# Designing a minibinder against enamine/imine deaminase

The target is enamine/imine deaminase: MSIERLETGARMSRIVKHNGTVYLCGQVCSDAEQNITEQTQTMLNKVEALLEQAGSSKKHMLSATIYVKSMEYFADMNAVWDAWVPEGYAPARACVEAKMARDALLVEISVVAALK

The starting binder is: SRLSREEIRERLEKVKRELRKIIEYLEENKGKGISRKELLFLKEMLTELISQVVRLRRQAKEQGYDDDEIRDVISSILRALRRVNNLLFKMDD

This is the structural model for those sequences.
């Protein structure tokens, strides 16, 4: 099966599809000056939009790795995540502390999903 | 403009009252069904309440207001939003 790449730049593709599987590039918030609640909300809105663009959905997530700048953000991030994930369709998830590419970023997510 | 501690409390109490009304509506109509249009309206209301509290949280921190109370309110709004989202989800497949 061929590899399909969407929105490909010099460093990365935003979407990669292969064998019925969708890989998103790392997603971050729309505005890094906002607090963890809003950073997580806009990050997940972008994930949802990219999944739909790829022919997937948040029902079809297989794996999600969430990186938080500090564990102090874990509870606030989870409150947003829990409201967003459809009941019964949570992906395999890990959440770990990591230093972000920019100091203002509090959260990032890496998502792998299946096609609808 | 900057809000005093008492103004922050008043606005937070207003948010709590609006949230309570939404939760009561959800409970009263649990067995009767709620239309998709009504659920989308509730989703918009809850999203606006989150924005209001997030804006308050920044000012509350500057005034030494109890951040745990504000976090609890945000968590409560998100829990209600989870209920609305799951109902919408069941309707849409």
């Amino acid at each position: 099966m061929s590899i399909e790449r969407l929105e490909t730049g010099a460093r990365m593709s935003r979407i990669v599809k292969h064998n019925g599987t969708v890989y998103l590039c790392g997603q971050v918030c729309s505005d890094a000056e906002q607090n963890i609640t809003e950073q997580t909300q806009t990050m997940l809105n972008k994930v949802e939009a990219l999944l739909e663009q790829a022919g997937s959905s948040k029902k079809h997530m297989l794996s999600a790795t969430i990186y938080v700048k500090s564990m102090e953000y874990f509870a606030d991030m989870n409150a947003v995540w829990d409201a967003w994930v459809p009941e019964g369709y949570a992906p395999a998830r890990a959440c770990v502390e990591a230093k972000m590419a920019r100091d203002a970023l509090l959260v990032e997510i890496s998502v792998v999903a299946a096609l609808k | 403009s900057r809000l005093s501690r008492e103004e922050i409390r008043e606005r937070l109490e207003k948010v709590k009252r609006e949230l309570r009304k939404i939760i009561e509506y959800l409970e009263e109509n649990k067995g009767k069904g709620i239309s998709r249009k009504e659920l989308l309206f509730l989703k918009e209301m809850l999203t606006e309440l989150i924005s209001q509290v997030v804006r308050l949280r920044r000012q509350a921190k500057e005034q030494g207001y109890d951040d745990d109370e504000i976090r609890d309110v945000i968590s409560s709004i998100l829990r209600a939003l989870r209920r609305v989202n799951n109902l919408l989800f069941k309707m849409d497949d």

The structures and binding effects described here, however plausible, are computed predictions rather than measurements.

## 1. Is the variant with N86→D and F89→L predicted to outperform the starting binder?

No, it underperforms badly. In the starting design, our first template, both residues sit on helix 3. N86 hydrogen-bonds to the backbone of target E87, while F89 rests against target K59, P86 and Y89. The variant has no reliable docked arrangement. Aspartate lacks asparagine's donor group and brings negative charge toward a glutamate, which could hurt, but the two changes can't be judged separately.

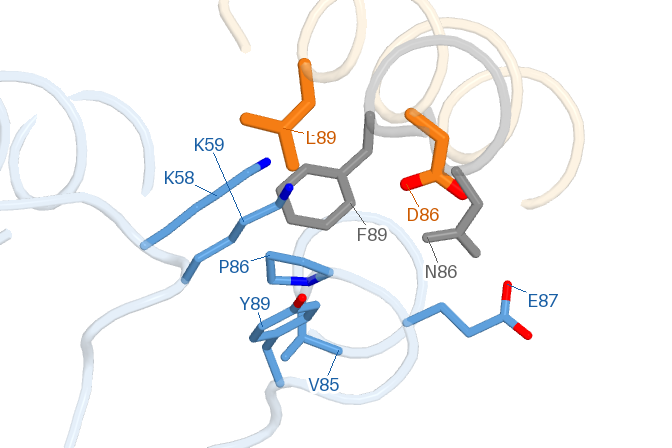
N86→D and F89→L near target K59, P86, E87 and Y89, with old side chains in gray, new ones in orange and target residues in blue. These views use one predicted model apiece and draw its polar contacts as dashes; a bond that most other predictions lack is treated as absent in the text.

## 2. Is N86→R a help, a hindrance or neither for predicted binding?

A major hindrance. Where binder N86 reached the backbone of target E87, arginine leaves the complex without a dependable pose. A positive charge sounds attractive near a glutamate, but the original contact is with the main chain. A long, charged side chain may simply fit this spot less well than a short, neutral amide.

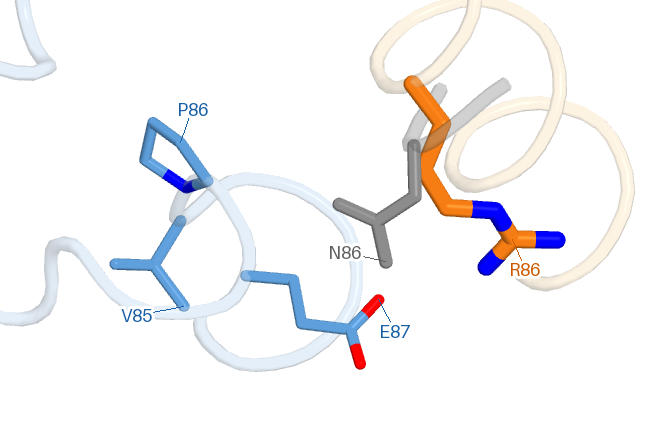
N86→R beside target V85, P86 and E87.

## 3. Would dropping the variant with V54→S and R82→K mean missing a better binder?

Yes, keep it: it is predicted to bind better. On helix 2, V54 lay against target N35, T37 and E38. Serine still touches T37 and adds a hydrogen bond to N35, while binder S51 gains a hydrogen bond and R55 a salt bridge to target E38. A small hydroxyl plausibly suits this polar patch.

On helix 3, K82 keeps arginine's bond to the backbone of target D82 and its contact with A83. Binder N86 loses its bond to target E87, so that bond alone probably doesn't explain the previous variant. The two changes share the credit and both enter the template.

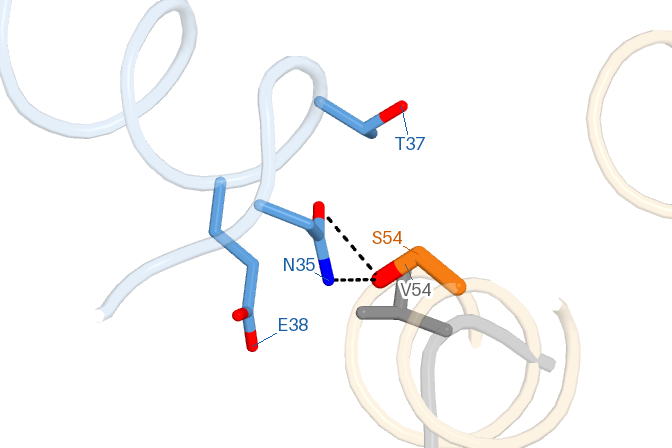
V54→S among target N35, T37 and E38.

## 4. What happens to predicted binding if we go with T47→I?

It gets much weaker. T47, on helix 2, only grazes target Q41, and isoleucine presses against it properly. Binder K43 also gains a salt bridge to target E48. Farther along the helix, however, I50, S54 and R55 lose their packing against target Q41, T37 and E38, respectively. The bigger side chain may improve its own contact by displacing its neighbors.

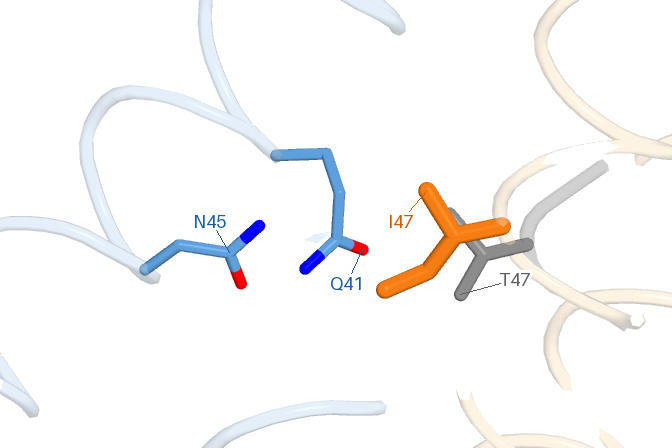
T47→I near target Q41 and N45.

## 5. Does S51→H undermine what the template does well?

Yes, predicted binding falls. S51, on helix 2, both hydrogen-bonds to target E38 and nestles against it, and histidine keeps only the bond. Binder S54 shifts from target N35 and T37 toward E38, and R55 stops packing against E38. The ring probably takes up too much room for these neighboring contacts to coexist.

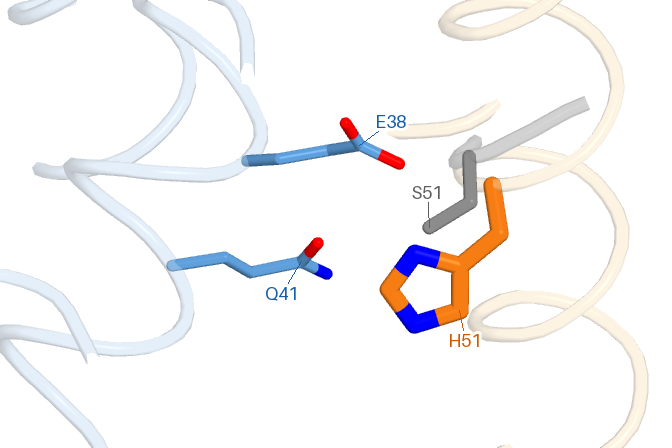
S51→H next to target E38 and Q41.

## 6. Is predicted binding preserved with R55→M and F89→V?

No, it's reduced. Uncharged methionine can't reproduce the salt bridge from binder R55 to target E38, and it finds no lasting contact. Binder S54 also lets go of target N35 and T37. On helix 3, valine still meets target K59 and P86 but not Y89, and binder N86 regains its backbone bond. The lost charge pair is a plausible cause, though neither change is isolated here.

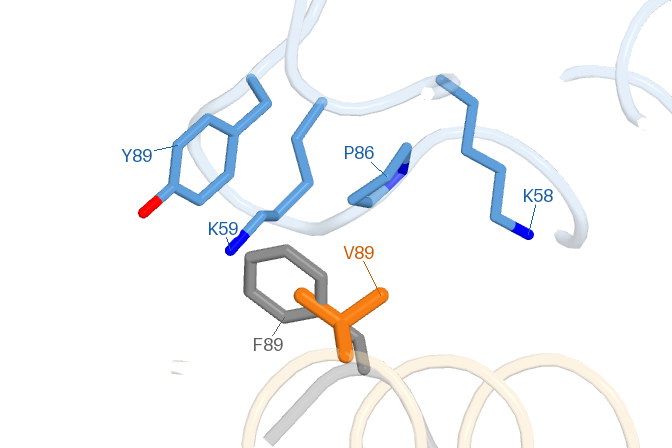
F89→V with target K58, K59, P86 and Y89.

## 7. Does the F89→A variant outperform the template?

Yes, it is predicted to bind better. Alanine gives up the ring's contact with target Y89 but still touches P86, and its backbone now hydrogen-bonds to target K59. Binder N86 recovers its bond to target E87, and K43 pairs with target E48, although it also nears the positive K58. Binder K82 loses its backbone bond.

Removing the ring may let this end of helix 3 settle closer. Leucine and valine were only tried alongside other changes, so their own effects remain unknown. A89 joins the template.

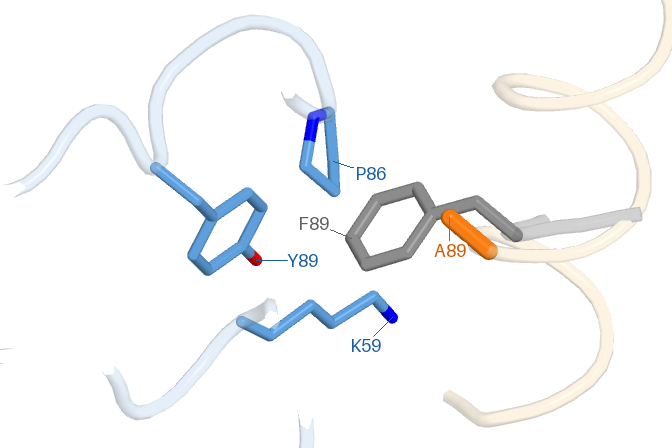
F89→A facing target K59, P86 and Y89.

## 8. What's the verdict on K82→W with N85→M: help, hindrance or neither?

A serious hindrance to predicted binding. In the template, these helix 3 residues share target A83: K82 leans on it and N85 hydrogen-bonds to its backbone. The variant has no convincing pose. Methionine can't make that side-chain bond and tryptophan adds considerable bulk, so either could be responsible.

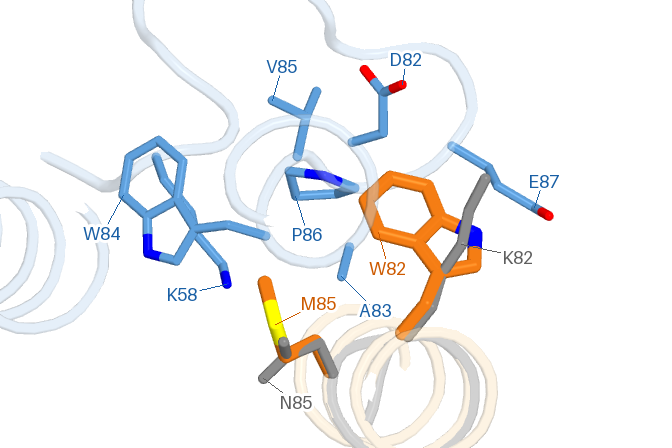
K82→W and N85→M near target D82, A83 and W84, with the variant laid onto the earlier design's pose.

## 9. Would we miss a better binder by dropping I50→L with L78→W?

No, drop it: predicted binding declines sharply. I50, on helix 2, contacts target Q41, while L78, on helix 3, lies over target A79 and A83. With both changed, no trustworthy pose emerges. Those alanines offer a small nonpolar surface that tryptophan might overwhelm, but this pair alone can't assign the blame.

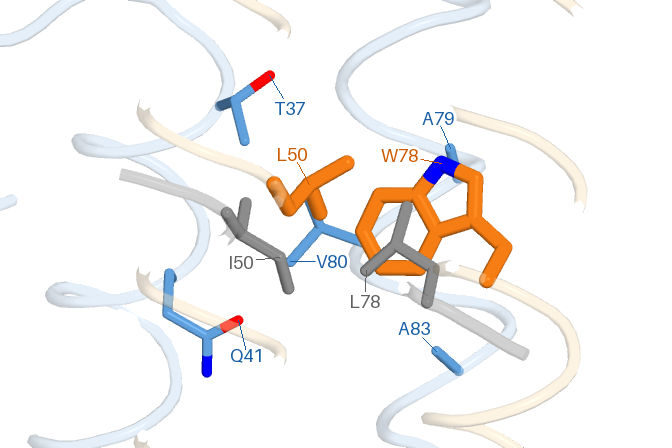
I50→L and L78→W among target T37, Q41, A79, V80 and A83.

## 10. What happens to predicted binding with I50→L alone?

Nothing really; it's roughly unchanged. Leucine, the same size as isoleucine but branched differently, keeps the contact with target Q41 and also reaches T37. Since this change is tolerated, the previous collapse probably came from L78→W. The template keeps I50.

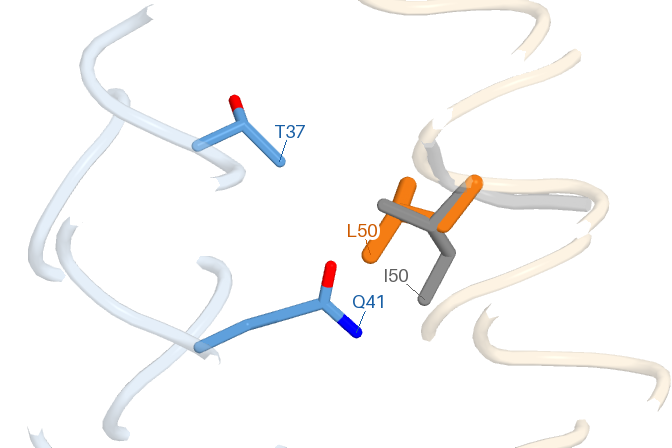
I50→L beside target T37 and Q41.

## 11. Do S54→A and R55→K undermine the template?

Yes, predicted binding suffers heavily. Binder S54 bonds to target N35 through both backbone and side chain. Alanine keeps only the backbone bond and trades target T37 for E38. Lysine retains arginine's charge yet merely brushes target N35 and E38, with no salt bridge, and binder S51 stops packing against E38. This patch seems to depend on geometry as well as charge, though the changes aren't separated.

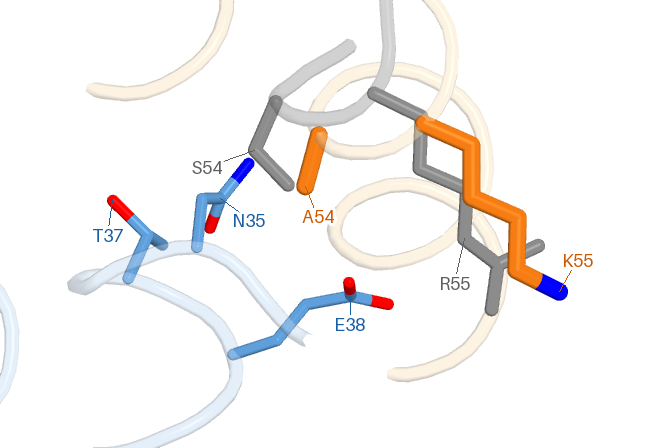
S54→A and R55→K facing target N35, T37 and E38.

## 12. Is predicted binding preserved with S54→Y and K82→I?

No, it's greatly reduced. Binder S54 sat against target N35 and T37, and K82 against target A83, but the variant can't be placed with confidence. Tyrosine carries its hydroxyl on a large ring, probably too far out to stand in for serine. Isoleucine replaces a flexible, charged chain with a branched, nonpolar one and may contribute too.

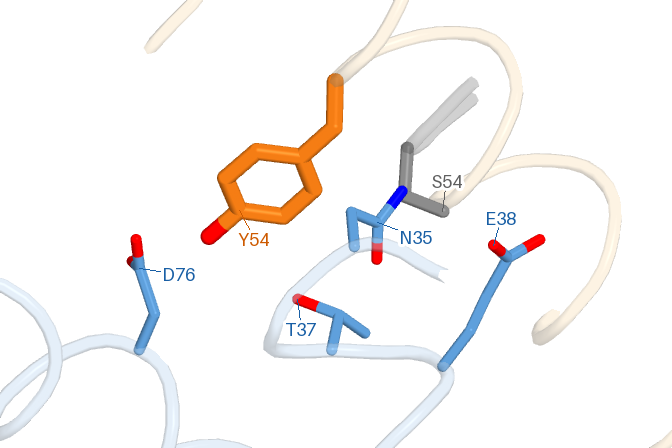
S54→Y near target N35, T37, E38 and D76.

## 13. Does the variant with S54→A and D93→W outperform the template?

No, it is predicted to underperform by a wide margin. Alanine again loses the side-chain bond to target N35 and shifts from T37 to E38. At the binder's tail, D93 formed a salt bridge with target K59, which tryptophan only skims. Binder L78 picks up target V80, but two polar interactions are gone, and either loss could matter.

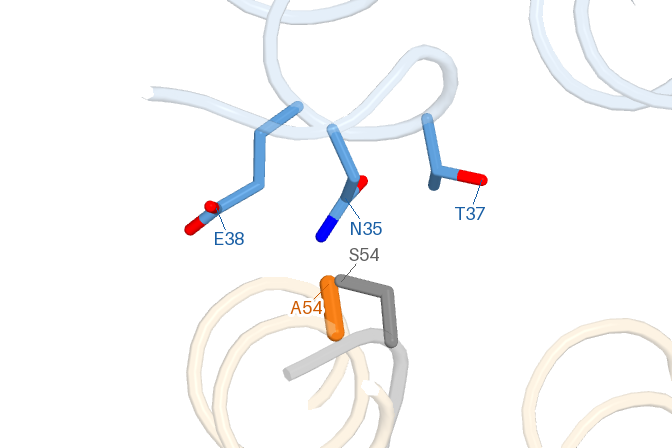
S54→A with target N35, T37 and E38.

## 14. Are R55→Y and L78→F a help, a hindrance or neither?

A large hindrance, by prediction. Tyrosine gives up arginine's salt bridge to target E38 and holds no stable contact, while binder S54 loses both bonds to target N35. On helix 3, phenylalanine covers target A79 and V80 instead of A79 and A83. Every replacement of R55 has lost the bridge, which suggests arginine matters, although each came with a second change.

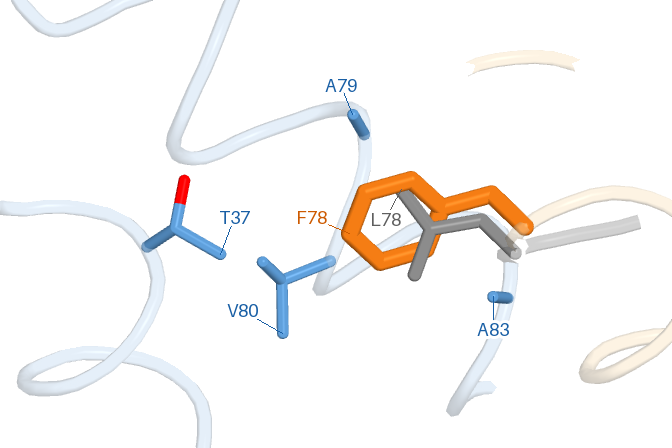
L78→F near target T37, A79, V80 and A83.

## 15. Would leaving out E24→D mean missing a better binder?

No, it is expected to bind about the same. Position 24 is on the binder's helix 1, and neither residue makes a sustained contact with the target. Shortening the side chain while keeping its charge leaves little for the interface to notice. The template keeps E24.

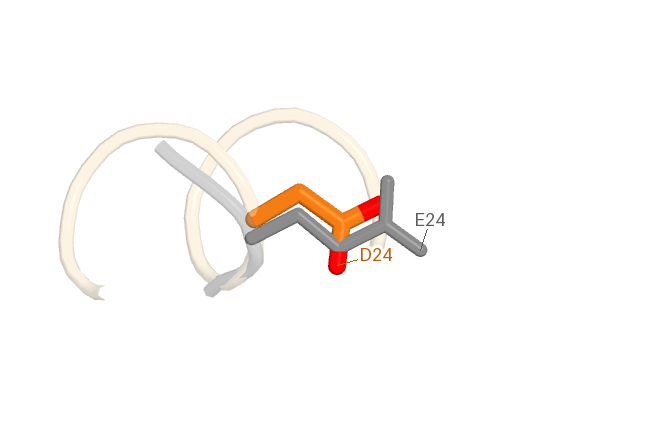
E24→D, with no target residue close enough to be drawn.

## 16. What happens to predicted binding if we go with L78→N and N85→R?

It weakens greatly. Polar asparagine keeps leucine's contact with target A83 but loses A79. Arginine preserves N85's bond to the backbone of target A83 and reaches W84, yet puts positive charge near target K58. Binder K82 gains backbone bonds, while K43 and N86 lose their links to target E48 and E87. Poorer nonpolar packing and charge repulsion are both plausible causes.

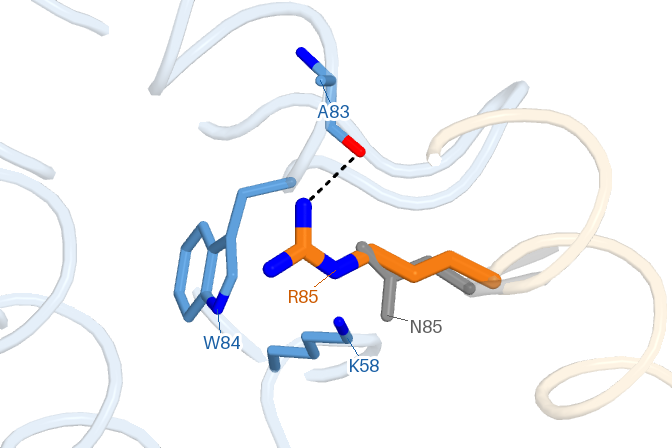
N85→R beside target K58, A83 and W84.

## 17. Do S54→A and L78→Y undermine the template?

Yes, the predicted loss is large. Tyrosine spans target A79, V80 and A83, one residue more than leucine does. But binder A54 makes neither of serine's bonds to target N35, and I50 leaves target Q41. The ring may hold helix 2 away from the surface, although S54→A has also fared badly with other partners.

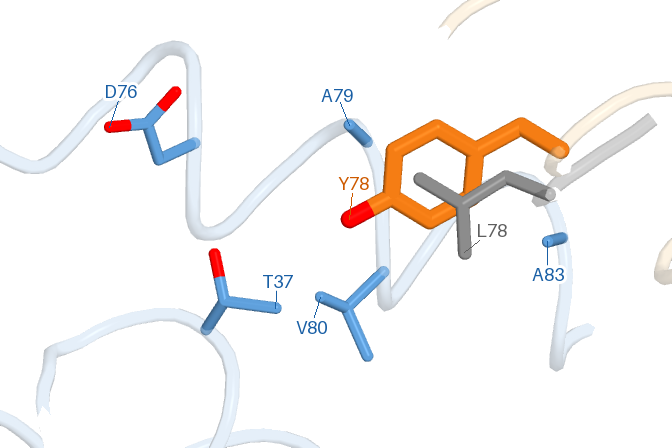
L78→Y among target T37, D76, A79, V80 and A83.

## 18. Is predicted binding preserved with K43→R and I50→L?

Preserved and improved. On helix 2, arginine keeps lysine's salt bridge to target E48 and remains near K58. Leucine contacts target T37 rather than Q41, which binder T47 now packs against. Binder L78 adds target V80, and N85 gains a hydrogen bond to target K58.

I50→L made little difference alone, so the gain probably comes from arginine or from the combination. Arginine's own contacts don't explain it. Both changes enter the template.

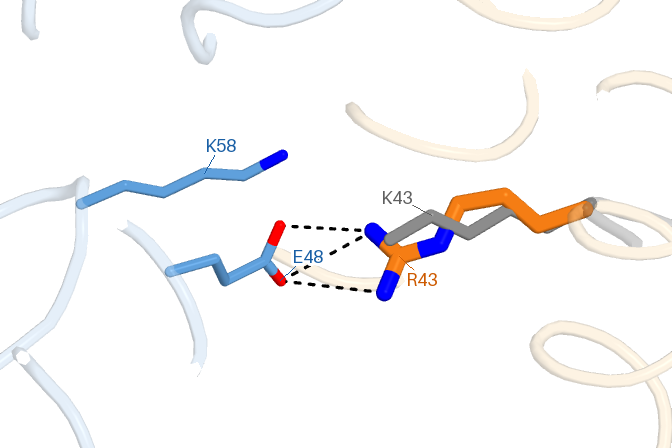
K43→R near target E48 and K58.

## What this target wants from a binder

The best design carries K43→R, I50→L, V54→S, R82→K and F89→A. It has a confidently modelled interface and is predicted to bind far better than the start.

Its sequence is: SRLSREEIRERLEKVKRELRKIIEYLEENKGKGISRKELLFLREMLTELLSQVSRLRRQAKEQGYDDDEIRDVISSILRALKRVNNLLAKMDD

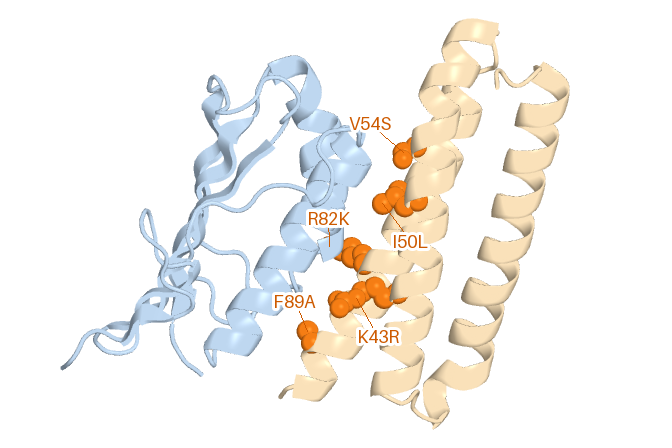
The final complex, with the target in pale blue, the binder in pale orange and side chains that differ from the start as orange spheres.

On helix 2, the predictions favor small polar residues backed by arginines. Binder S51 and S54 hydrogen-bond to target E38 and N35, while R43, R55 and R57 pair with target E48, E38 and D76. Modest side chains, T47 and L50, cover target Q41 and T37.

On helix 3, they favor leucine at 78 over the nonpolar patch of target A79, V80 and A83. Binder K82, N85 and N86 supply hydrogen bonds to the target's backbone, a small alanine at 89 sits against target P86, and D93 in the tail pairs with target K59. Support for several of these choices comes only from paired changes or modelled contacts.

The main thing to avoid is extra bulk: isoleucine at 47, histidine at 51 and arginine at 86 each lower predicted binding alone. Variants with a ring at 78, or without S54 or R55, also fare worse than their templates. A new contact appears to be worth little if it costs the polar network around target N35 and E38.